Nanobody mutants against a YopX domain protein

A tryptophan, accompanied by two more tryptophans and a phenylalanine, marked the β-strand site on the target, a YopX protein domain-containing protein from Flavobacterium hercynium. The binder was a 122-residue nanobody. All structures and outcomes here came from computation, and no affinity was measured.

Target sequence: MKKIYFFLDKLLKRVKIRVVSFFEKRIFALKVILKCNNMSLKLDSVKNGKTPDKEVVWIEVTSNTNLKGYALVDKTFDSEEKVSNEFRHVFFFPDVIVEKGDWVAVTTGVGKNKTSSVGGLKFHWIYWQSDKCVWNDAGGDNAWLIKYTIENKIQVPPVINN

Starting nanobody: QVQLVETGGGLVQAGGSLRLSCAASGNTSSINDVGWYRQAPGKQRELVAAILRGDSTGYADSVQGRFTISRDNAKNAVYLQMNSLTPEDTAVYFCNAGARVWQIVFGVDSYWGQGTQVTVSS

A model of the two together, with the target as the first chain:
Amino acid sequence: MKKIYFFLDKLLKRVKIRVVSFFEKRIFALKVILKCNNMSLKLDSVKNGKTPDKEVVWIEVTSNTNLKGYALVDKTFDSEEKVSNEFRHVFFFPDVIVEKGDWVAVTTGVGKNKTSSVGGLKFHWIYWQSDKCVWNDAGGDNAWLIKYTIENKIQVPPVINN
Amino acid sequence: QVQLVETGGGLVQAGGSLRLSCAASGNTSSINDVGWYRQAPGKQRELVAAILRGDSTGYADSVQGRFTISRDNAKNAVYLQMNSLTPEDTAVYFCNAGARVWQIVFGVDSYWGQGTQVTVSS
């Protein structure tokens, strides 16, 4: 038992020394970032493919929340390989209650939203209802999961071109 | 490349217990999630237990409360403790491992062991 305690104590001292010795004046900010986890949904991976039915965004639910108020966004690169100030594709999640430990799968293609269990793991199957791929740019894509609030709305009349 | 080897199967009387082991070797840094599947004669392979990164677990309804999955990262091993066994638990048990939950849940782009036979006599 003393050998195990010695190794654990040595490891803890190394982690402590690295944090304390390098960023002592910035330690509160680093600790807040590393220890504070307000995230309810975590992007896990994007499985891309040649058809909308084979594109899937996988999301882990890390605390209880409602999917309503989140959006999945495709940020692309401009001609200078910088992230564009334009969202090419935006998917607003439906009103679905999710619990910590659940998984959300967003398939680009057409399908019926449903919830099912596999091996005791709960899956929320969500469909973008697109006939076109989203995650297929030759230069790659950036997938953002954003949380939003709507501050105000106005109606914009249609352009009348009879 | 990753290899998975299951051990601990065998013949046991109903009501008895077995502990299965899944030992991983090779490039195991890509493994985060592990599932135990079983396949009874004439039936489809089914996921019965999973352990994910962060040690959260899931169990099929048929085994909930009787089976316990656990992990020893120092040994690169995952275990399935099976208690209160019945003849309906008779199957080949397979270890399945991957980097993502969807890989083990759907058994795609993941690693499989060769299986270990569990036989529960009445």
């Amino acid at each position: 038992m003393k050998k195990i305690y010695f190794f654990l104590d040595k490891l803890l001292k190394r982690v402590k020394i690295r944090v304390v010795s390098f960023f002592e004046k910035r330690i509160f900010a680093l600790k807040v970032i590393l220890k504070c986890n307000n995230m309810s949904l975590k992007l896990d991976s994007v499985k891309n493919g040649k058809t909308p039915d084979k594109e899937v965004v996988w999301i882990e639910v890390t605390s209880n929340t409602n999917l309503k108020g989140y959006a999945l966004v495709d940020k692309t690169f401009d001609s200078e390989e910088k992230v564009s100030n334009e969202f090419r594709h935006v998917f607003f999640f439906p009103d679905v209650i999710v619990e910590k430990g659940d998984w959300v799968a967003v398939t680009t293609g057409v399908g019926k939203n449903k919830t099912s269990s596999v091996g005791g793991l709960k899956f929320h199957w969500i469909y973008w209802q697109s006939d076109k791929c989203v995650w297929n740019d030759a230069g790659g894509d950036n997938a953002w999961l954003i949380k939003y609030t709507i501050e105000n709305k106005i109606q914009v009349p249609p352009v009348i071109n009879n | 490349q990753v290899q998975l080897v299951e051990t601990g199967g065998g013949l046991v009387q109903a009501g008895g217990s077995l502990r299965l082991s899944c030992a991983a070797s090779g490039n195991t840094s890509s493994i985060n999630d592990v599932g135990w599947y079983r396949q009874a004669p004439g039936k489809q392979r089914e996921l019965v237990a999973a352990i994910l990164r962060g040690d959260s677990t899931g169990y099929a309804d048929s085994v909930q409360g009787r089976f316990t999955i656990s992990r020893d990262n120092a040994k690169n091993a995952v275990y399935l403790q099976m208690n209160s066994l019945t003849p309906e638990d008779t199957a080949v048990y397979f270890c399945n491992a991957g980097a993502r939950v969807w890989q083990i849940v759907f058994g795609v782009d993941s690693y499989w062991g060769q299986g270990t036979q569990v036989t529960v006599s009445s």

Numbering ran sequentially along each chain, not by an antibody scheme. The target's Trp58, Trp103, Phe123 and Trp125 formed an aromatic patch, with Val118, Gly119 and Leu121 nearby. Its Lys42, Asp44, Ser45, Lys47 and Asn48 made up a polar stretch. The starting nanobody, the first running best, engaged the site mainly through CDR2 and CDR3. Each mutant was built on the running best and compared with it, and all mutations were in the nanobody.

R100T with V105I appeared to compromise predicted binding severely. In CDR3, Arg100 had formed a salt bridge with the target's Asp44 and rested against Ser45, while Val105 lay on Val118 and Phe123. The mutant could not be placed reliably. Threonine is short and uncharged, so losing the bridge was a plausible cause, though not an isolated one.

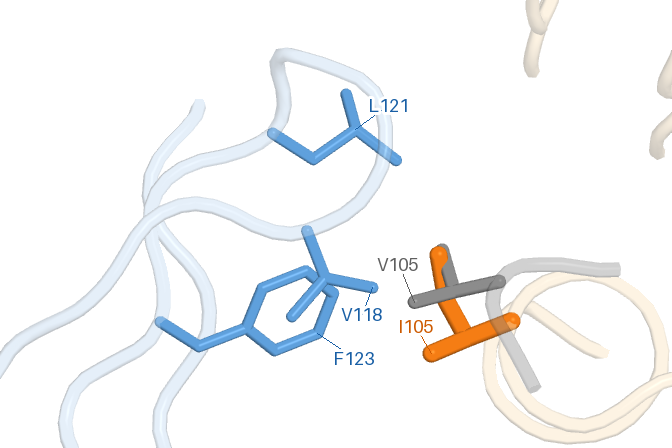
V105I beside the target's Val118, Leu121 and Phe123, with the old side chain in gray, the new one in orange and target residues in blue. Each close-up shows one of several predicted models, with close polar atoms joined by dashes; a bond that most other predictions lack is treated as absent in the text.

The predicted outcome for Y59T with V105I was a large loss. Tyr59 in CDR2 had made backbone-to-backbone hydrogen bonds with the target's Gly119 and Gly120, and threonine kept only the first. Ile105 held on to Phe123 but lost Val118, despite its extra carbon. Either change could have been responsible.

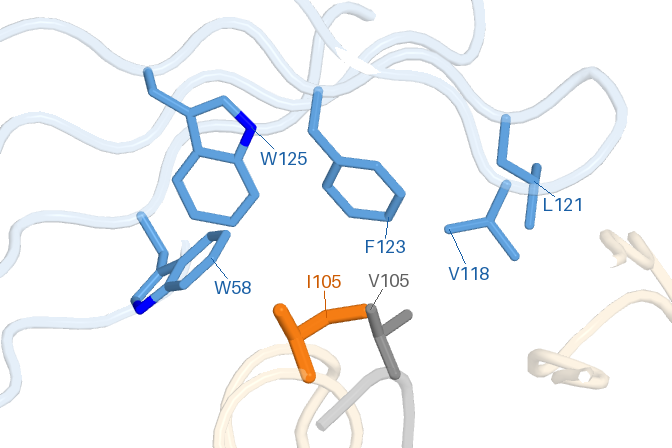
V105I with the target's Trp58, Val118, Leu121, Phe123 and Trp125.

Versus the running best, the A50L, Y59W and R100P mutant was predicted to bind far more weakly. Ala50 in CDR2 had only grazed the target's Leu121, and no dependable complex emerged to show where leucine or tryptophan would sit. Proline could not replace the bridge to Asp44 and may also have strained CDR3.

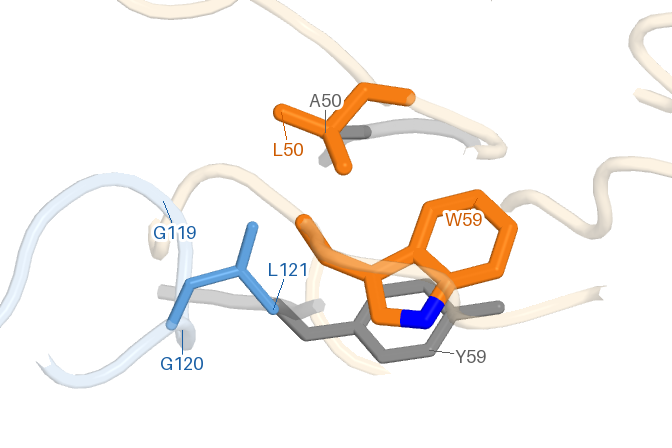
Y59W and A50L near the target's Gly119, Gly120 and Leu121.

R100S with V101M seemed to hurt modelled binding badly. Val101 in CDR3 had touched the target's Trp103 and Phe123, and the longer methionine added Trp58. Ser100, however, gave up the salt bridge and scarcely reached Asp44 or Ser45, and framework Leu47 lost the target's Val118. These losses probably outweighed the added packing.

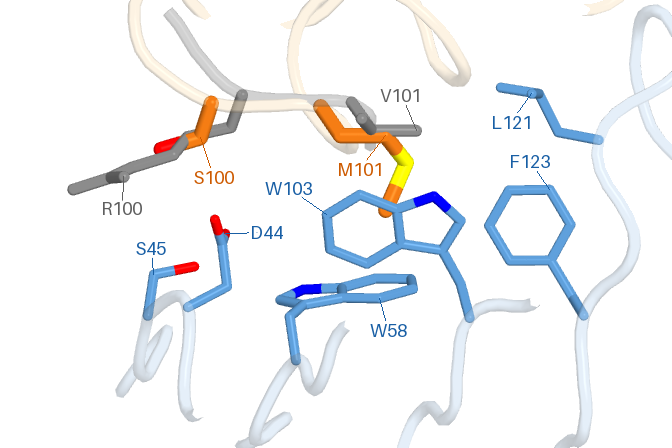
V101M and R100S with the target's Asp44, Ser45, Trp58, Trp103, Leu121 and Phe123.

G58V appeared to boost predicted binding. The nanobody's Gly58 in CDR2 had only brushed target residues 119 to 121, whereas valine settled against Gly119 and Leu121, probably filling space that glycine left empty. In CDR3, Phe106 added Val118 and Phe123 to its contacts with the target's Trp58 and Trp125, and Asp109 gained a salt bridge to Lys47. Framework Leu47 lost its contacts, and Tyr59 its bond to Gly119. This mutant became the running best.

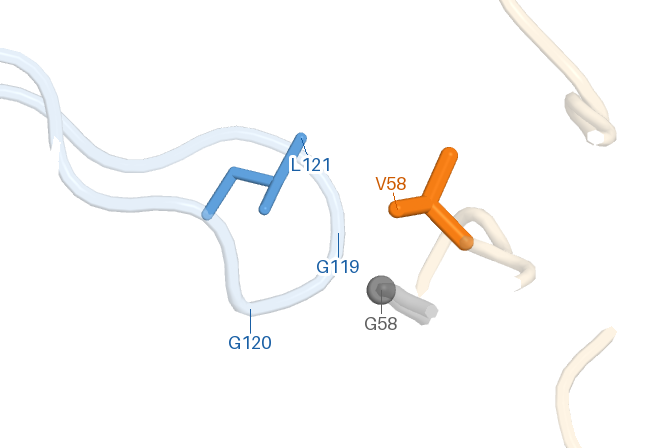
G58V beside the target's Gly119, Gly120 and Leu121.

For W102V, V105F and F106M together, the computed outcome was a heavy loss. Trp102 in CDR3 had hydrogen-bonded to the target's Ser45 and leaned on Lys47 and Trp58, a combination beyond a small, nonpolar valine. Both residues covering Val118 and Phe123 changed too, and the resulting complex was too uncertain to apportion blame.

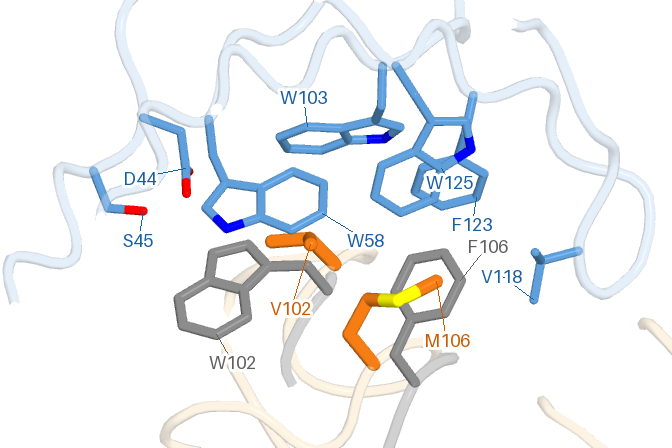
F106M and W102V with the target's Asp44, Ser45, Trp58, Trp103, Phe123 and Trp125.

Against the running best, Y59R was probably the weaker binder in the model. Both tyrosine and arginine only skimmed the target's Gly119, so local contacts did not explain the result. Farther away, Trp102 lost Ser45 and Lys47 while gaining Trp103, and Arg100 traded a hydrogen bond to the Asp44 backbone for packing against that residue. The cost may have been indirect.

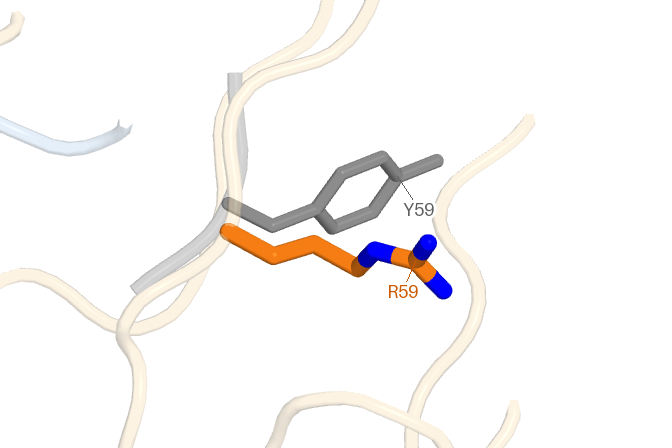
Y59R, with no target residue close enough to be drawn.

The combination of Y59D, W102G and V108W seemed to hurt predicted binding greatly. Tyr59 had been marginal at the interface, and Val108 in CDR3 had no consistent partner. Glycine removed the whole indole that had joined the target's Ser45, Lys47 and Trp58, making it the likeliest culprit, although no trustworthy binding geometry remained to inspect.

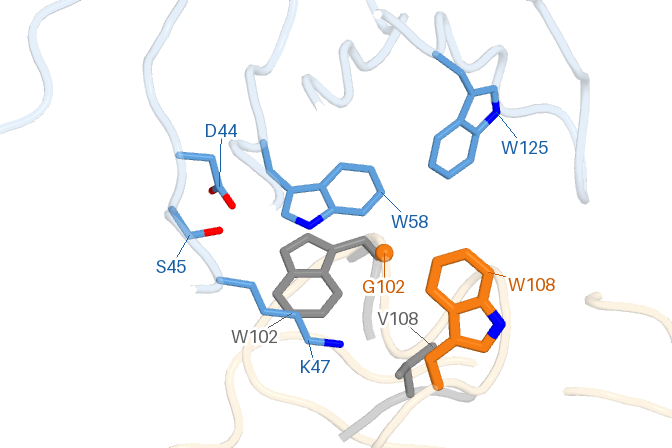
W102G and V108W with the target's Asp44, Ser45, Lys47, Trp58 and Trp125.

T28I with V108E appeared to strengthen computed binding. Position 28 in CDR1 made no lasting target contact as either residue. Glu108, unlike valine, formed a salt bridge with the target's Lys47, while Asp109 lost its own bridge to that lysine and Phe106 lost Val118. Glutamate may have been the better-placed partner, but it was not tested alone. Both mutations entered the running best.

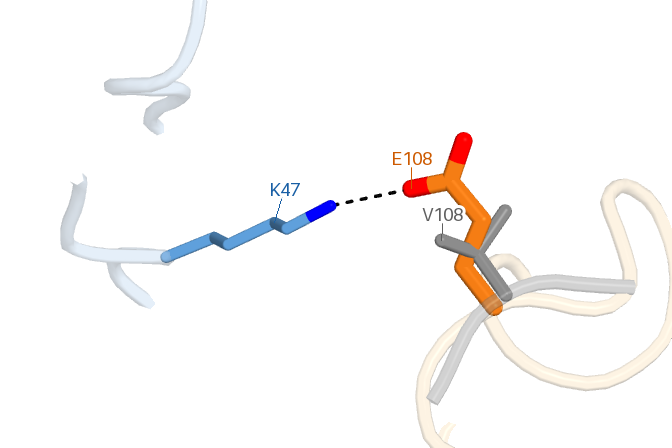
V108E beside the target's Lys47.

The predicted outcome for R100Y, W102M and D109W was a large loss. Asp109 had by then been only lightly touching the target's Lys47, but Arg100 and Trp102 had supplied the polar bonds to Asp44 and Ser45. Tyrosine lacks arginine's charge and methionine lacks the indole NH, which might explain why the mutant found no convincing placement.

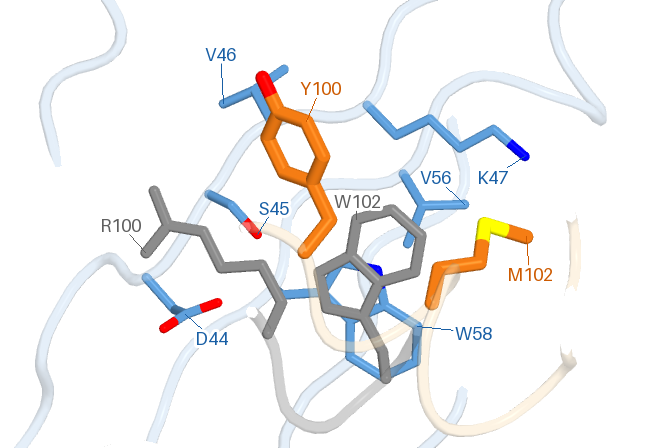
W102M and R100Y with the target's Asp44, Ser45, Lys47 and Trp58.

Compared with the running best, the V101L, V105I and F106E mutant was expected to bind much more weakly. Leu101 kept the target's Trp103 and added Leu121, Ile105 kept Val118 and Phe123, and framework Leu47 regained Gly119. Glu106 formed a salt bridge with the target's Lys47 but abandoned Trp58, Phe123 and Trp125. An exposed charge pair was probably poor compensation for that aromatic packing.

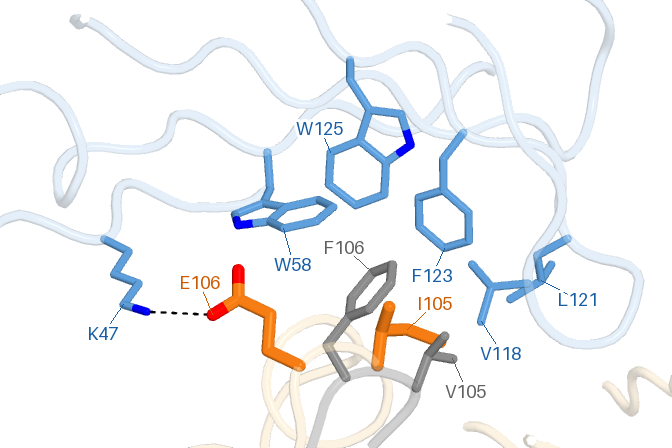
V105I and F106E with the target's Lys47, Trp58, Val118, Phe123 and Trp125.

F106Y seemed to hurt modelled binding severely. Tyrosine kept all three aromatic partners and even hydrogen-bonded to the target's Trp125. Elsewhere, Trp102 lost Lys47 and gained a hydrogen bond to Asp44, against which Arg100 now also rested. The contacts did not readily explain so large a drop, though the hydroxyl may have been costly to bury or may have shifted the loop.

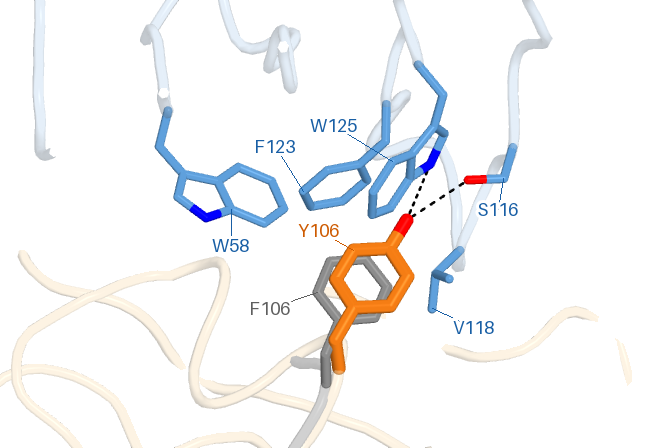
F106Y with the target's Trp58, Ser116, Val118, Phe123 and Trp125.

L52A with W102F appeared to compromise predicted binding sharply, and no reliable complex resulted. Leu52 in CDR2 had been making only faint contact with the target's Leu121. Phenylalanine kept a ring at 102 but could not hydrogen-bond to Ser45. This suggested that aromatic character alone was insufficient, although L52A might have contributed.

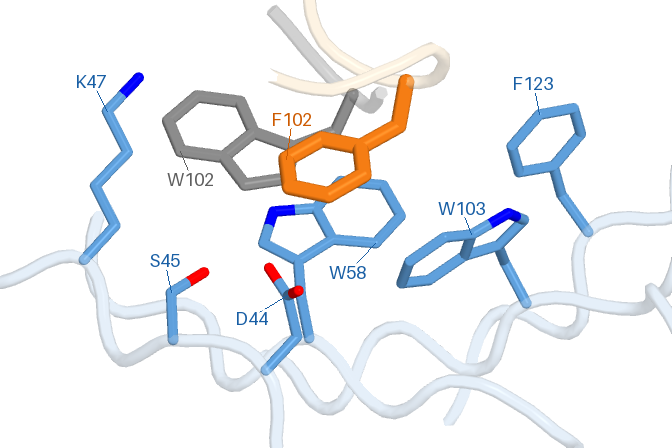
W102F with the target's Asp44, Ser45, Lys47, Trp58, Trp103 and Phe123.

For R100H, V101M and D109Q, the computed outcome was a gain. His100 gave up the salt bridge but hydrogen-bonded to the target's Asp44 and still lay against Ser45. Where Val101 had been touching only Trp103, flexible Met101 also reached Trp58, Leu121 and Phe123. Gln109 merely brushed Lys47 and Asn48, and the nanobody's Arg53 came close to the target's like-charged Lys42. Methionine had fared poorly alongside Ser100, so its packing may have paid off only while Asp44 stayed engaged. All three mutations joined the running best.

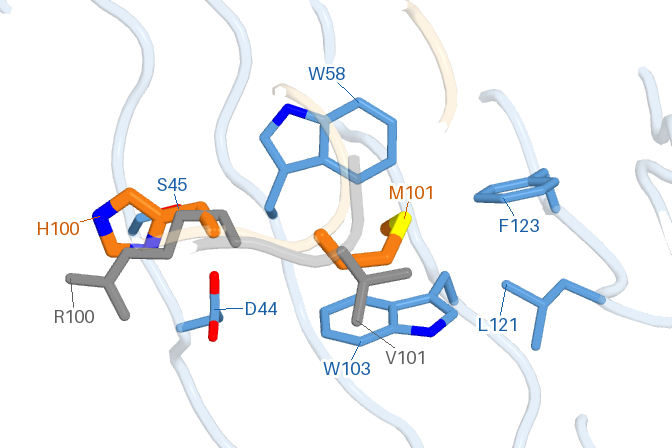
V101M and R100H with the target's Asp44, Ser45, Trp58, Trp103, Leu121 and Phe123.

Versus the running best, F106L was probably the weaker binder by prediction. Leucine kept the target's Trp58 and Trp125 but lost Phe123. It was suitably nonpolar, but apparently too small to span the patch as the ring had.

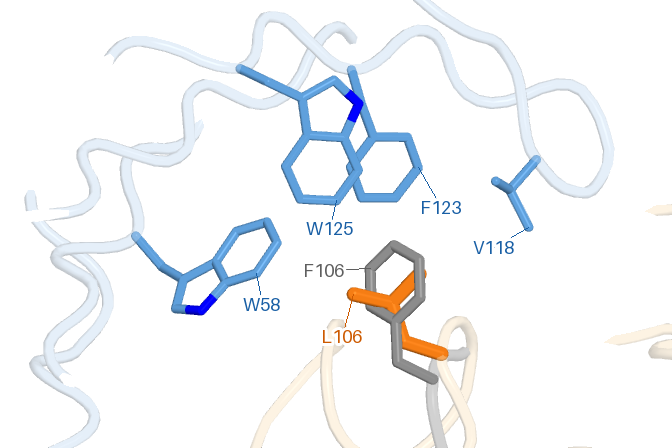
F106L with the target's Trp58, Val118, Phe123 and Trp125.

R53K, Y59K and F106W together seemed to do little to predicted binding. Lys53 in CDR2 stayed clear of the target's Lys42, Lys59 made a backbone hydrogen bond to Gly119, and Trp106 retained Trp58, Phe123 and Trp125. Val105, however, lost Phe123. Gains and losses may have cancelled, and the running best was kept.

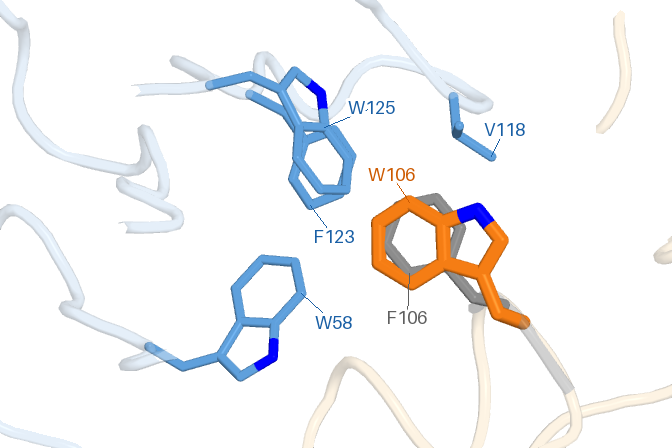
F106W with the target's Trp58, Val118, Phe123 and Trp125.

The overall best carried T28I, G58V, R100H, V101M, V108E and D109Q. It was predicted to bind far better than the start, with a confidently modelled interface.

Final nanobody: QVQLVETGGGLVQAGGSLRLSCAASGNISSINDVGWYRQAPGKQRELVAAILRGDSTVYADSVQGRFTISRDNAKNAVYLQMNSLTPEDTAVYFCNAGAHMWQIVFGEQSYWGQGTQVTVSS

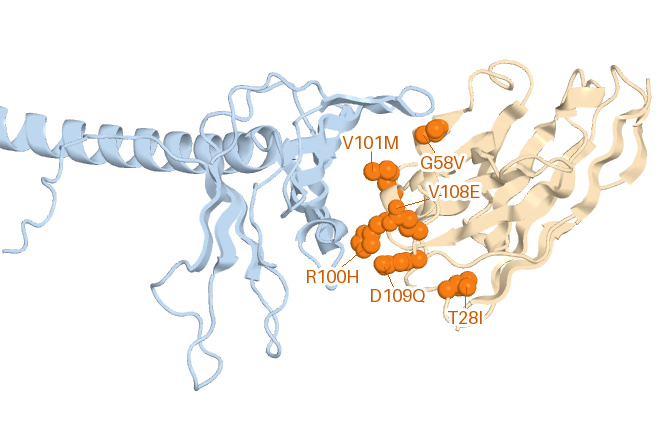
The final complex, with the target in pale blue, the nanobody in pale orange and side chains that differ from the start as orange spheres.

Overall, the predictions favored nonpolar coverage of the target's aromatic patch, bordered by polar bonds. Phenylalanine at nanobody position 106 spanned Trp58, Phe123 and Trp125, methionine at 101 reached Trp103 and its neighbours, and valine at 105 covered Val118 and Phe123. Valine at nanobody position 58, against Val118, Gly119 and Leu121, was the only gain traced to a single mutation. Along the polar stretch, the predictions favored histidine or arginine at 100 for Asp44, tryptophan at 102 for Ser45, Lys47 and Trp58, and an acidic partner for Lys47, such as glutamate at 108.

They disfavored tyrosine or leucine at 106 and arginine at 59, each tested alone, while tryptophan at 106 was tolerated in one combination. Replacing Trp102, enlarging Val105, putting glutamate at 106, or putting serine, threonine, proline or tyrosine at 100 also looked best avoided, although that evidence came only from combined mutations.